The target was a dehydratase from Actinomycetota, or possibly one domain of it.

Target sequence: MTVGRQFVTQRRTITESDVVAFAGLSGDFNPLHVDETFAAEGPFGQRVVHGLLVLSIATGLRQQSGVFFGVVRAFAEMKNWAFKRPVFMGDTVIVVTTIVASRPTSKPGQGIVEQRVDVVNQHGEIVQTGTFVTIIAGRPA

Starting minibinder, 90 residues: SNDAEAYEDYAKKMLELGIFYMVKMGQKAKLQEMAENDPEGLFDETIKFMEENGVASEEMVEYIKENKDKFVEFIKEDKDKIFSKPKDRQ

Structure prediction before any mutation:
């Protein structure tokens, strides 16, 4: 709620199983992600985790943190999401969220919260970043 | 500090990935010649390929285009590495 407040999630290691499952779920079988022989010859020297899988895991980590449990009415917008570094199988990520704006709507007890969201790897490096915009309300009783 | 350098390194690998895809389509000899004799042309062809095939995000492609001179210089300096496979034994 308070602008400037920061939240940090649990850590999660991204595994080959995650990548295979996401390829099957999404239909994204680009050989960069799923063909080790192809990827080994390329510029990264190994398979690269799907950018959207990392983002999906990030949203799961945020949900598990409990910070917004029961108060989020809508995930209204994702703004300026940037893929800053490659992510590989075996990398471990956390999500750091900073509240950057909080304002009411015309509905009593409802607000809009803008959040800087940084996905950070095991080396303290930002791998993805952007802004989430959520609509929130007070908890029912 | 090093976030800008890390992003530049990532962008270089994405441009190289674009070239790598075209190499895998059977264009290696043509692209190698362009790297020697027309590196700006190689850059332009690679950008076109990346845009047409969704190789990287729009933000990344725009970053590379906005810094064309730097990436053309990268092609000129690293062409042997770009076209050499780590496991190539020929």
């Amino acid at each position: 709620m308070t602008v400037g407040r920061q939240f940090v999630t649990q850590r999660r290691t991204i595994t080959e199983s995650d990548v295979v499952a996401f390829a099957g779920l999404s239909g994204d079988f680009n050989p960069l992600h799923v063909d080790e022989t192809f990827a080994a010859e390329g510029p990264f020297g190994q398979r690269v985790v799907h950018g959207l899988l990392v983002l999906s895991i990030a949203t799961g980590l945020r949900q598990q943190s409990g910070v917004f449990f029961g108060v989020v009415r809508a995930f209204a917008e994702m703004k300026n999401w940037a893929f800053k570094r490659p992510v590989f199988m075996g990398d471990t990520v956390i999500v750091v969220t900073t509240i950057v704006a909080s304002r009411p709507t015309s509905k009593p007890g409802q607000g809009i919260v803008e959040q800087r969201v940084d996905v950070v790897n095991q080396h303290g490096e930002i791998v993805q970043t952007g802004t989430f915009v959520t609509i929130i309300a007070g908890r029912p009783a | 500090s090093n976030d800008a350098e890390a992003y530049e390194d990532y962008a270089k690998k994405m441009l190289e990935l674009g070239i790598f895809y075209m190499v895998k389509m059977g264009q290696k000899a043509k692209l190698q010649e362009m790297a020697e004799n027309d590196p700006e042309g190689l850059f332009d062809e690679t950008i076109k390929f990346m845009e047409e095939n969704g190789v990287a995000s729009e933000e990344m492609v725009e970053y590379i285009k906005e810094n064309k001179d730097k990436f053309v210089e990268f092609i000129k300096e690293d062409k042997d590495k770009i076209f050499s496979k780590p496991k190539d034994r020929q």

The site consisted mostly of loops. Target L32, F38, P43 and F44 offered nonpolar surface beside N30 and the acidic E41, and a second stretch, N80 to P86, included the basic K84 and R85. The binder met both mainly through helix 1.

All structures and binding effects described here were computed, not measured. Each mutant was built on, and compared with, the best design so far, called the template. Mutations always refer to the binder.

## Mutant 1: K24H and M60I

Binder K24, in helix 1, lay against target F38 and formed a salt bridge with E41, while binder M60, in helix 4, grazed target F83. Together, K24H and M60I greatly weakened predicted affinity. No reliable pose emerged. Losing the charge pair may have contributed, but the two mutations' effects could not be separated here.

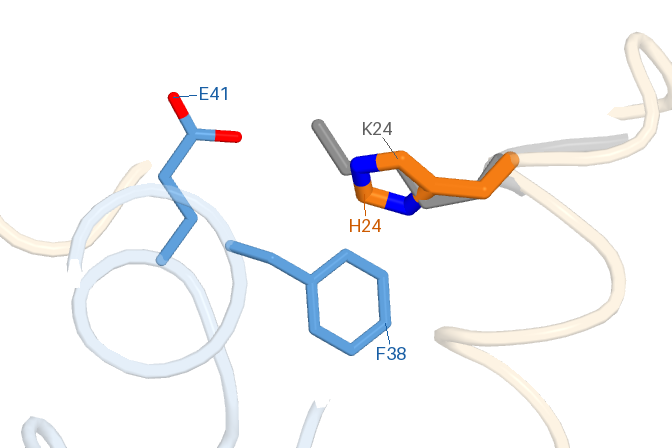
K24H near target F38 and E41, with the old side chain gray, the new one orange and target residues blue. Throughout, dashed lines are the polar contacts of just the one model drawn; the discussion ignores those that don't recur across predictions.

## Mutant 2: D3E and L17V

In helix 1, D3 formed a salt bridge with target R85, and L17 rested on target L32 and P43. When D3E and L17V were modeled, the complex was destabilized. E3 kept the salt bridge, and V17 touched the same residues plus target F44, so the contacts did not explain the loss. Valine's poorer fit to helices was one possible cause.

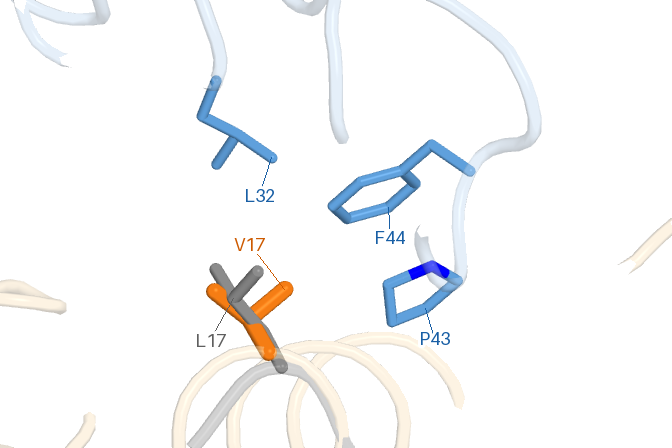
L17V with target L32, P43 and F44.

## Mutant 3: L17T

L17T placed a small polar residue where leucine had met target L32 and P43. This mutant showed a loss in predicted affinity. T17 only brushed those residues and target F44, suggesting that threonine was too short and polar to cover this hydrophobic patch.

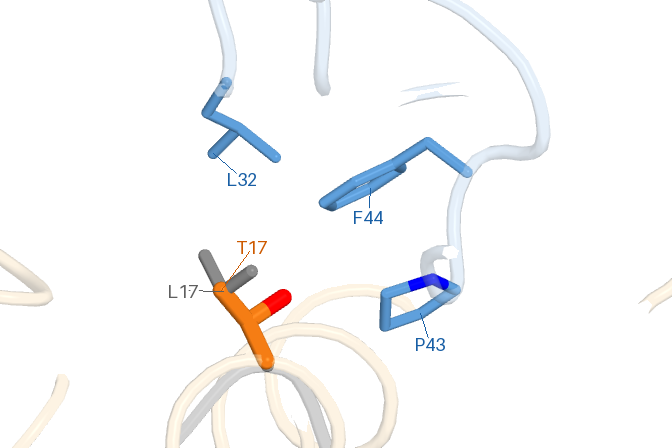
L17T beside target L32, P43 and F44.

## Mutant 4: K24A

K24A trimmed the lysine that reached target F38 and E41 to a methyl group. Predicted binding was far weaker than the template's, and the binder could not be placed with confidence. Lysine probably did two jobs that alanine could not, covering the aromatic ring with its hydrocarbon stem and pairing its amine with the carboxylate.

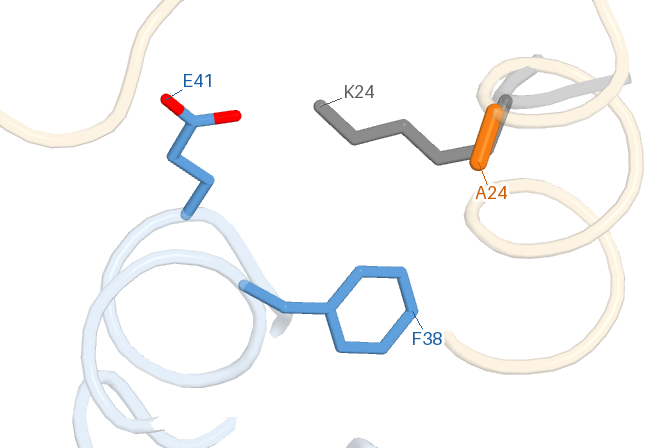
K24A with target F38 and E41.

## Mutant 5: Y7A and E59D

Binder Y7, in helix 1, leaned on target K84, and binder E59, in helix 4, skimmed target W81, A82 and K84. Y7A with E59D sharply reduced predicted affinity, leaving no dependable pose. Removing an aromatic ring was the more drastic chemical change, although this pair alone could not show which mutation mattered.

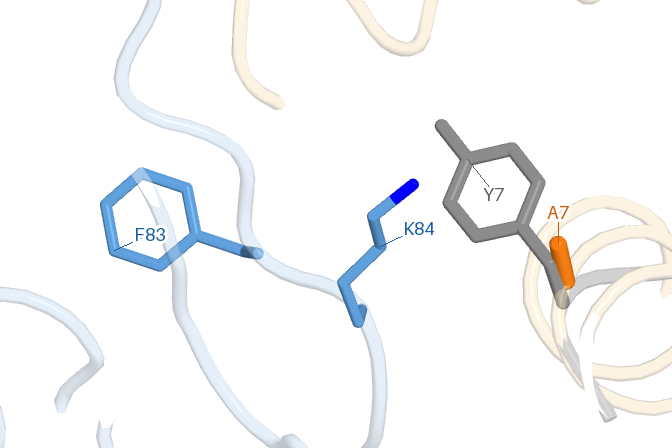
Y7A near target F83 and K84.

## Mutant 6: K13R and L17K

In helix 1, K13 contacted target P43 and F44 and hydrogen-bonded to the P43 backbone, while L17 covered target L32 and P43. Modeling K13R with L17K strongly destabilized the complex, and its arrangement became uncertain. A charge on the hydrophobic patch was a plausible cause, in keeping with L17T, but K13R was not tested separately.

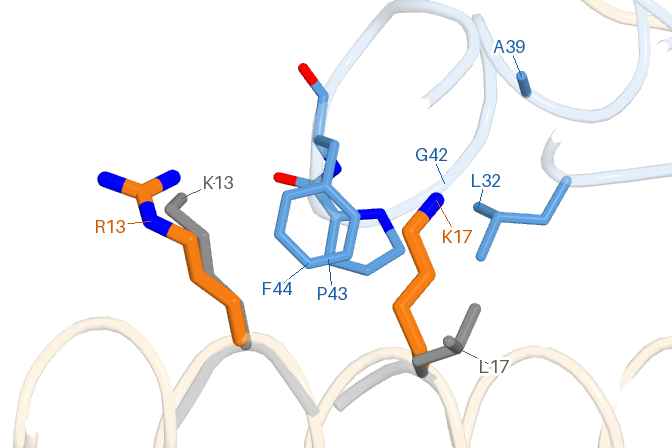
L17K and K13R laid onto the template's pose, with target L32, P43 and F44.

## Mutant 7: K24H

K24H alone replaced the lysine that engaged target F38 and E41. The result was a loss in computed affinity. H24 still met F38 but made no salt bridge, probably because histidine is shorter and mostly neutral. The loss was smaller than in mutant 1, suggesting that M60I had added to the damage there.

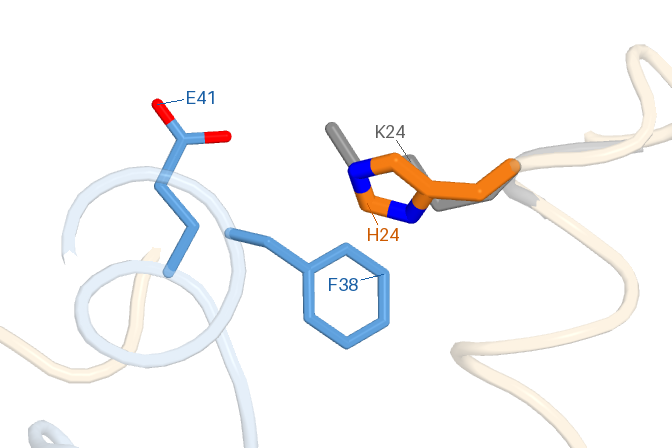
K24H beside target F38 and E41.

## Mutant 8: P86W

Binder P86 sat in a loop near the C-terminus, against target E41. With P86W, predicted binding was stronger than the template's, and this mutant became the template. W86 hydrogen-bonded to the E41 backbone, and elsewhere binder S57 settled against target F83. Proline has no hydrogen-bond donor and restricts the backbone, so replacing it may have let the loop fit better.

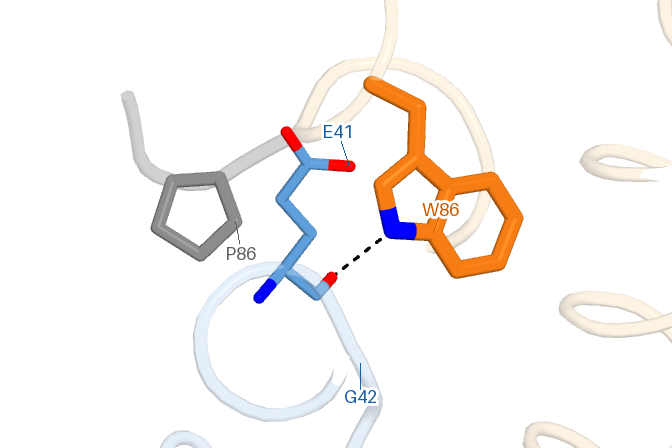
P86W with target E41 and G42, the old binder laid onto the new pose.

## Mutant 9: F20V

Binder F20, in helix 1, spanned target F38, E41, G42 and P43. F20V greatly weakened predicted affinity. V20 reached only F38, and binder W86 lost its hydrogen bond to target E41. The broad ring apparently covered a surface that valine could not, and may also have helped position the binder's loop.

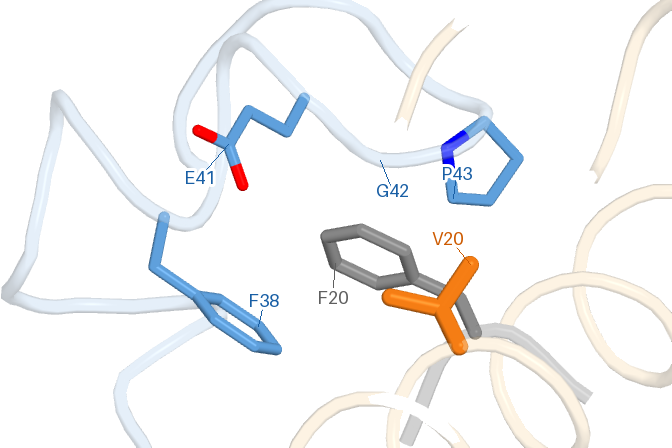
F20V with target F38, E41, G42 and P43.

## Mutant 10: W86V

W86V removed the tryptophan that bonded to the backbone of target E41. The modeled complex was essentially as stable as before, and the template kept W86. V86 made only faint contact with E41, but binder K85 gained a hydrogen bond to the backbone of target G42. The loop seemed able to compensate, so the indole ring was not essential.

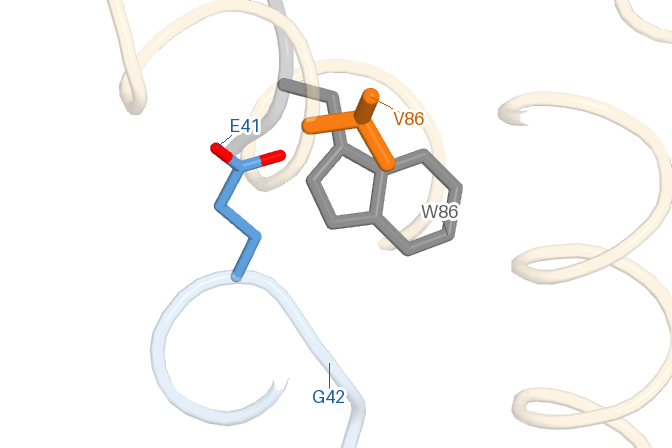
W86V near target E41 and G42.

## Mutant 11: Y10H

Binder Y10, in helix 1, nestled among target F44, K84, R85 and P86, linking both parts of the site. Y10H brought a large loss in predicted affinity. H10 touched the same residues, so the contacts gave no explanation. The smaller, more polar ring may have filled the space less well.

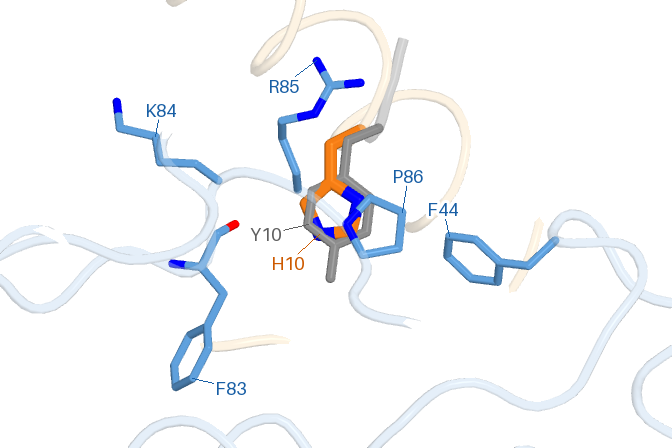
Y10H among target F44, F83, K84, R85 and P86.

## Mutant 12: M22R and W86P

Binder M22, in helix 1, had no lasting target contact, whereas W86 bonded to the target E41 backbone. With M22R and W86P, predicted binding fell far below the template's. R22 made no steady contact either, and the restored proline rested on E41 without the hydrogen bond. Undoing mutant 8 probably accounted for some of the loss, and arginine may also have disturbed the binder's own packing.

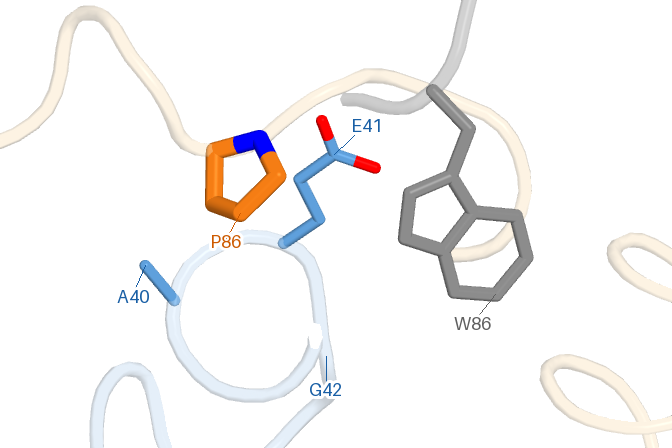
W86P with target A40, E41 and G42, the old binder laid onto the new pose.

## Mutant 13: E59D

In this template, binder E59 lightly touched target N80, W81 and A82. E59D left predicted affinity about as it was and was not kept. D59 grazed only W81, so the acid's reach seemed unimportant. This pointed to Y7A as the main problem in mutant 5, though the template had since changed.

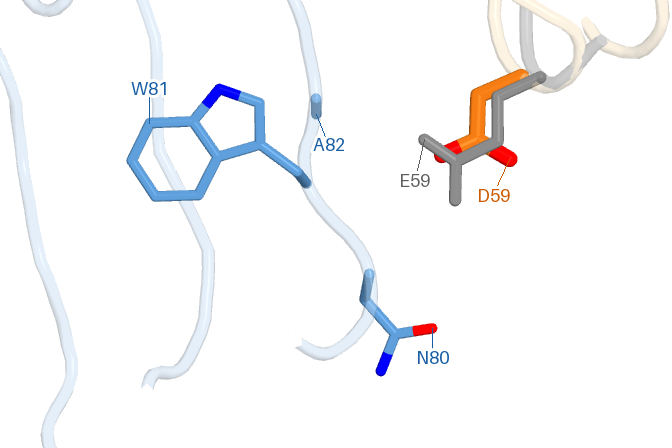
E59D beside target N80, W81 and A82.

## Mutant 14: E16Q and E59I

Binder E16, in helix 1, lay against target P43, and binder E59 skirted target N80, W81 and A82. When E16Q and E59I were modeled, the complex was stabilized, and both entered the template. Q16 stayed on P43, I59 just reached W81, and binder K87 gained a backbone hydrogen bond to target E41. Removing two charges at the interface may have made shedding water easier, but neither mutation could be credited alone.

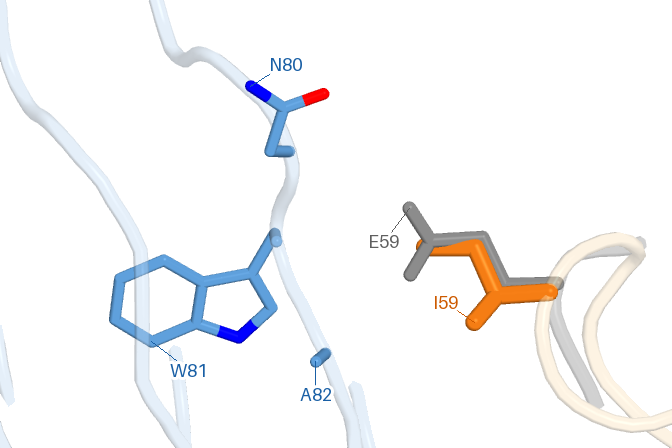
E59I with target N80, W81 and A82.

## Mutant 15: D78E

D78E lengthened an acidic side chain in helix 4 that had no consistent target contact. The mutant gained predicted affinity and became the template. E78 also stayed off the interface, so contacts did not account for the gain. Glutamate favors helices more than aspartate does and may have steadied the binder.

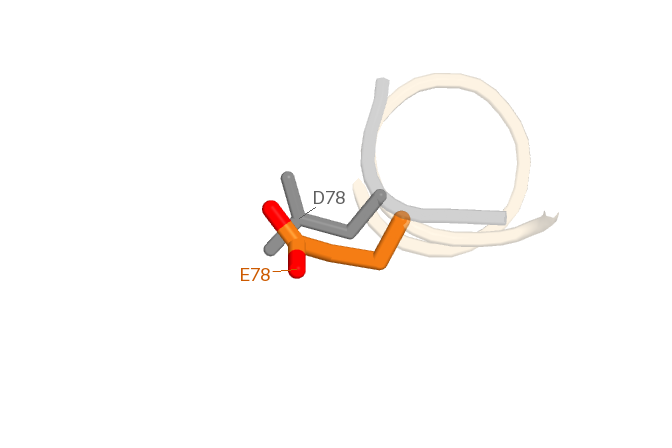
D78E, with no target residue close enough to draw.

## Mutant 16: M25Q

Binder M25, in helix 1, made no regular contact with the target. Predicted binding of M25Q was on par with the template's, and methionine was retained. Q25 likewise found no steady partner, which probably explained the tolerance. Binder K85 came to rest on target E41 without evident benefit.

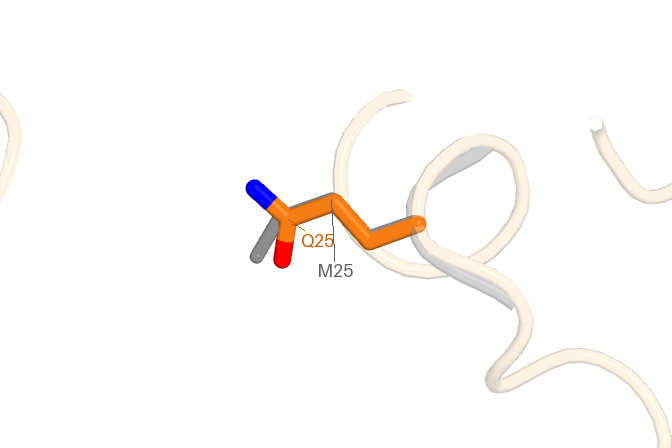
M25Q, with no target residue near enough to show.

## Mutant 17: S57L and W86K

In the binder's loops, S57 touched target F83, and W86 both lay against target E41 and bonded to its backbone. S57L with W86K severely weakened predicted affinity, and no trustworthy pose remained. Leucine may have crowded F83, or lysine may have unsettled its own loop, but the pair left the cause open.

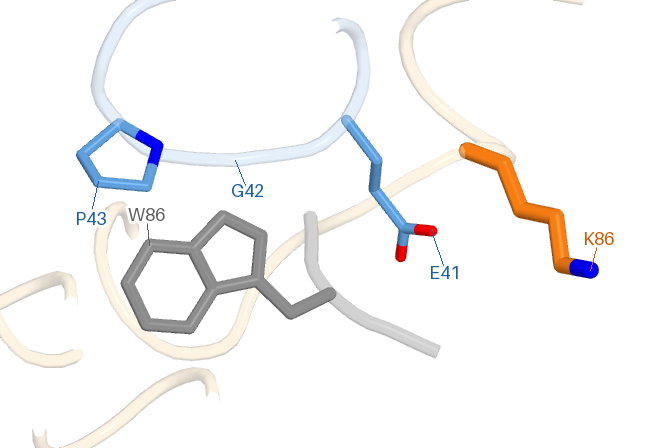
W86K laid onto the template's pose, with target E41, G42 and P43.

## Mutant 18: K24I

K24I put a branched hydrophobic residue in place of the lysine on target F38 and E41. The modeled complex was heavily destabilized and had no well-defined pose. As with alanine and histidine, the likely cost was the salt bridge, for which nonpolar bulk appeared to be no substitute.

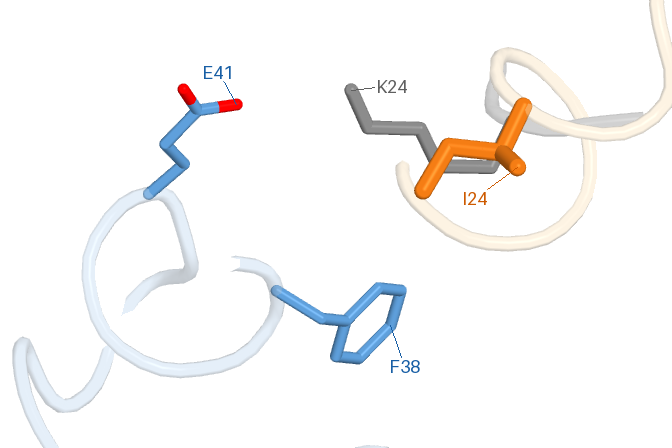
K24I near target F38 and E41.

## The final design

The best design was mutant 15, carrying E16Q, E59I, D78E and P86W. It was predicted to bind far better than the starting design, with a confidently modeled interface in which binder I59 rested on target N80 and A82.

Final sequence: SNDAEAYEDYAKKMLQLGIFYMVKMGQKAKLQEMAENDPEGLFDETIKFMEENGVASEIMVEYIKENKDKFVEFIKEEKDKIFSKWKDRQ

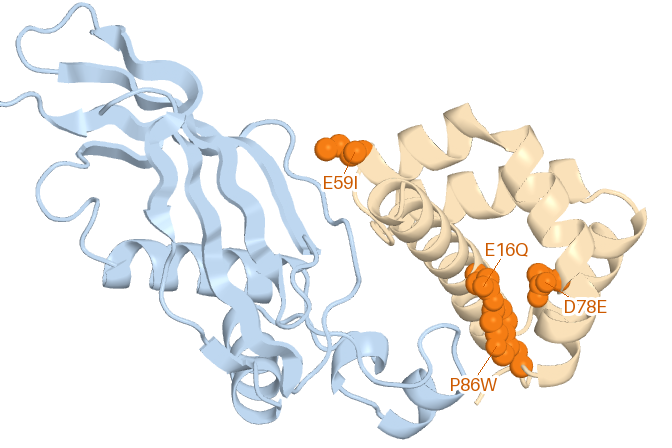
The final complex, with the target pale blue, the binder pale orange and the side chains changed from the start as orange spheres.

## What the predictions favored

Binder helix 1 carried the interface. The predictions favored large aromatic residues at position 10, between target F44 and the K84 to P86 stretch, and at position 20, across target F38 and E41 to P43. A ring at position 7, against target K84, probably mattered too. They preferred leucine at 17, over target L32 and P43, and a long, positive lysine at 24 for target F38 and E41. Binder D3 and Y21 added polar links to target R85 and N30, respectively, though neither was tested alone.

Predicted gains came from around this core: tryptophan at loop position 86, where valine did about as well, uncharged residues at 16 and 59 taken together, and glutamate at 78. The models argued against shrinking the aromatic anchors, putting polar residues at 17, giving up the charge at 24, and keeping proline at binder position 86.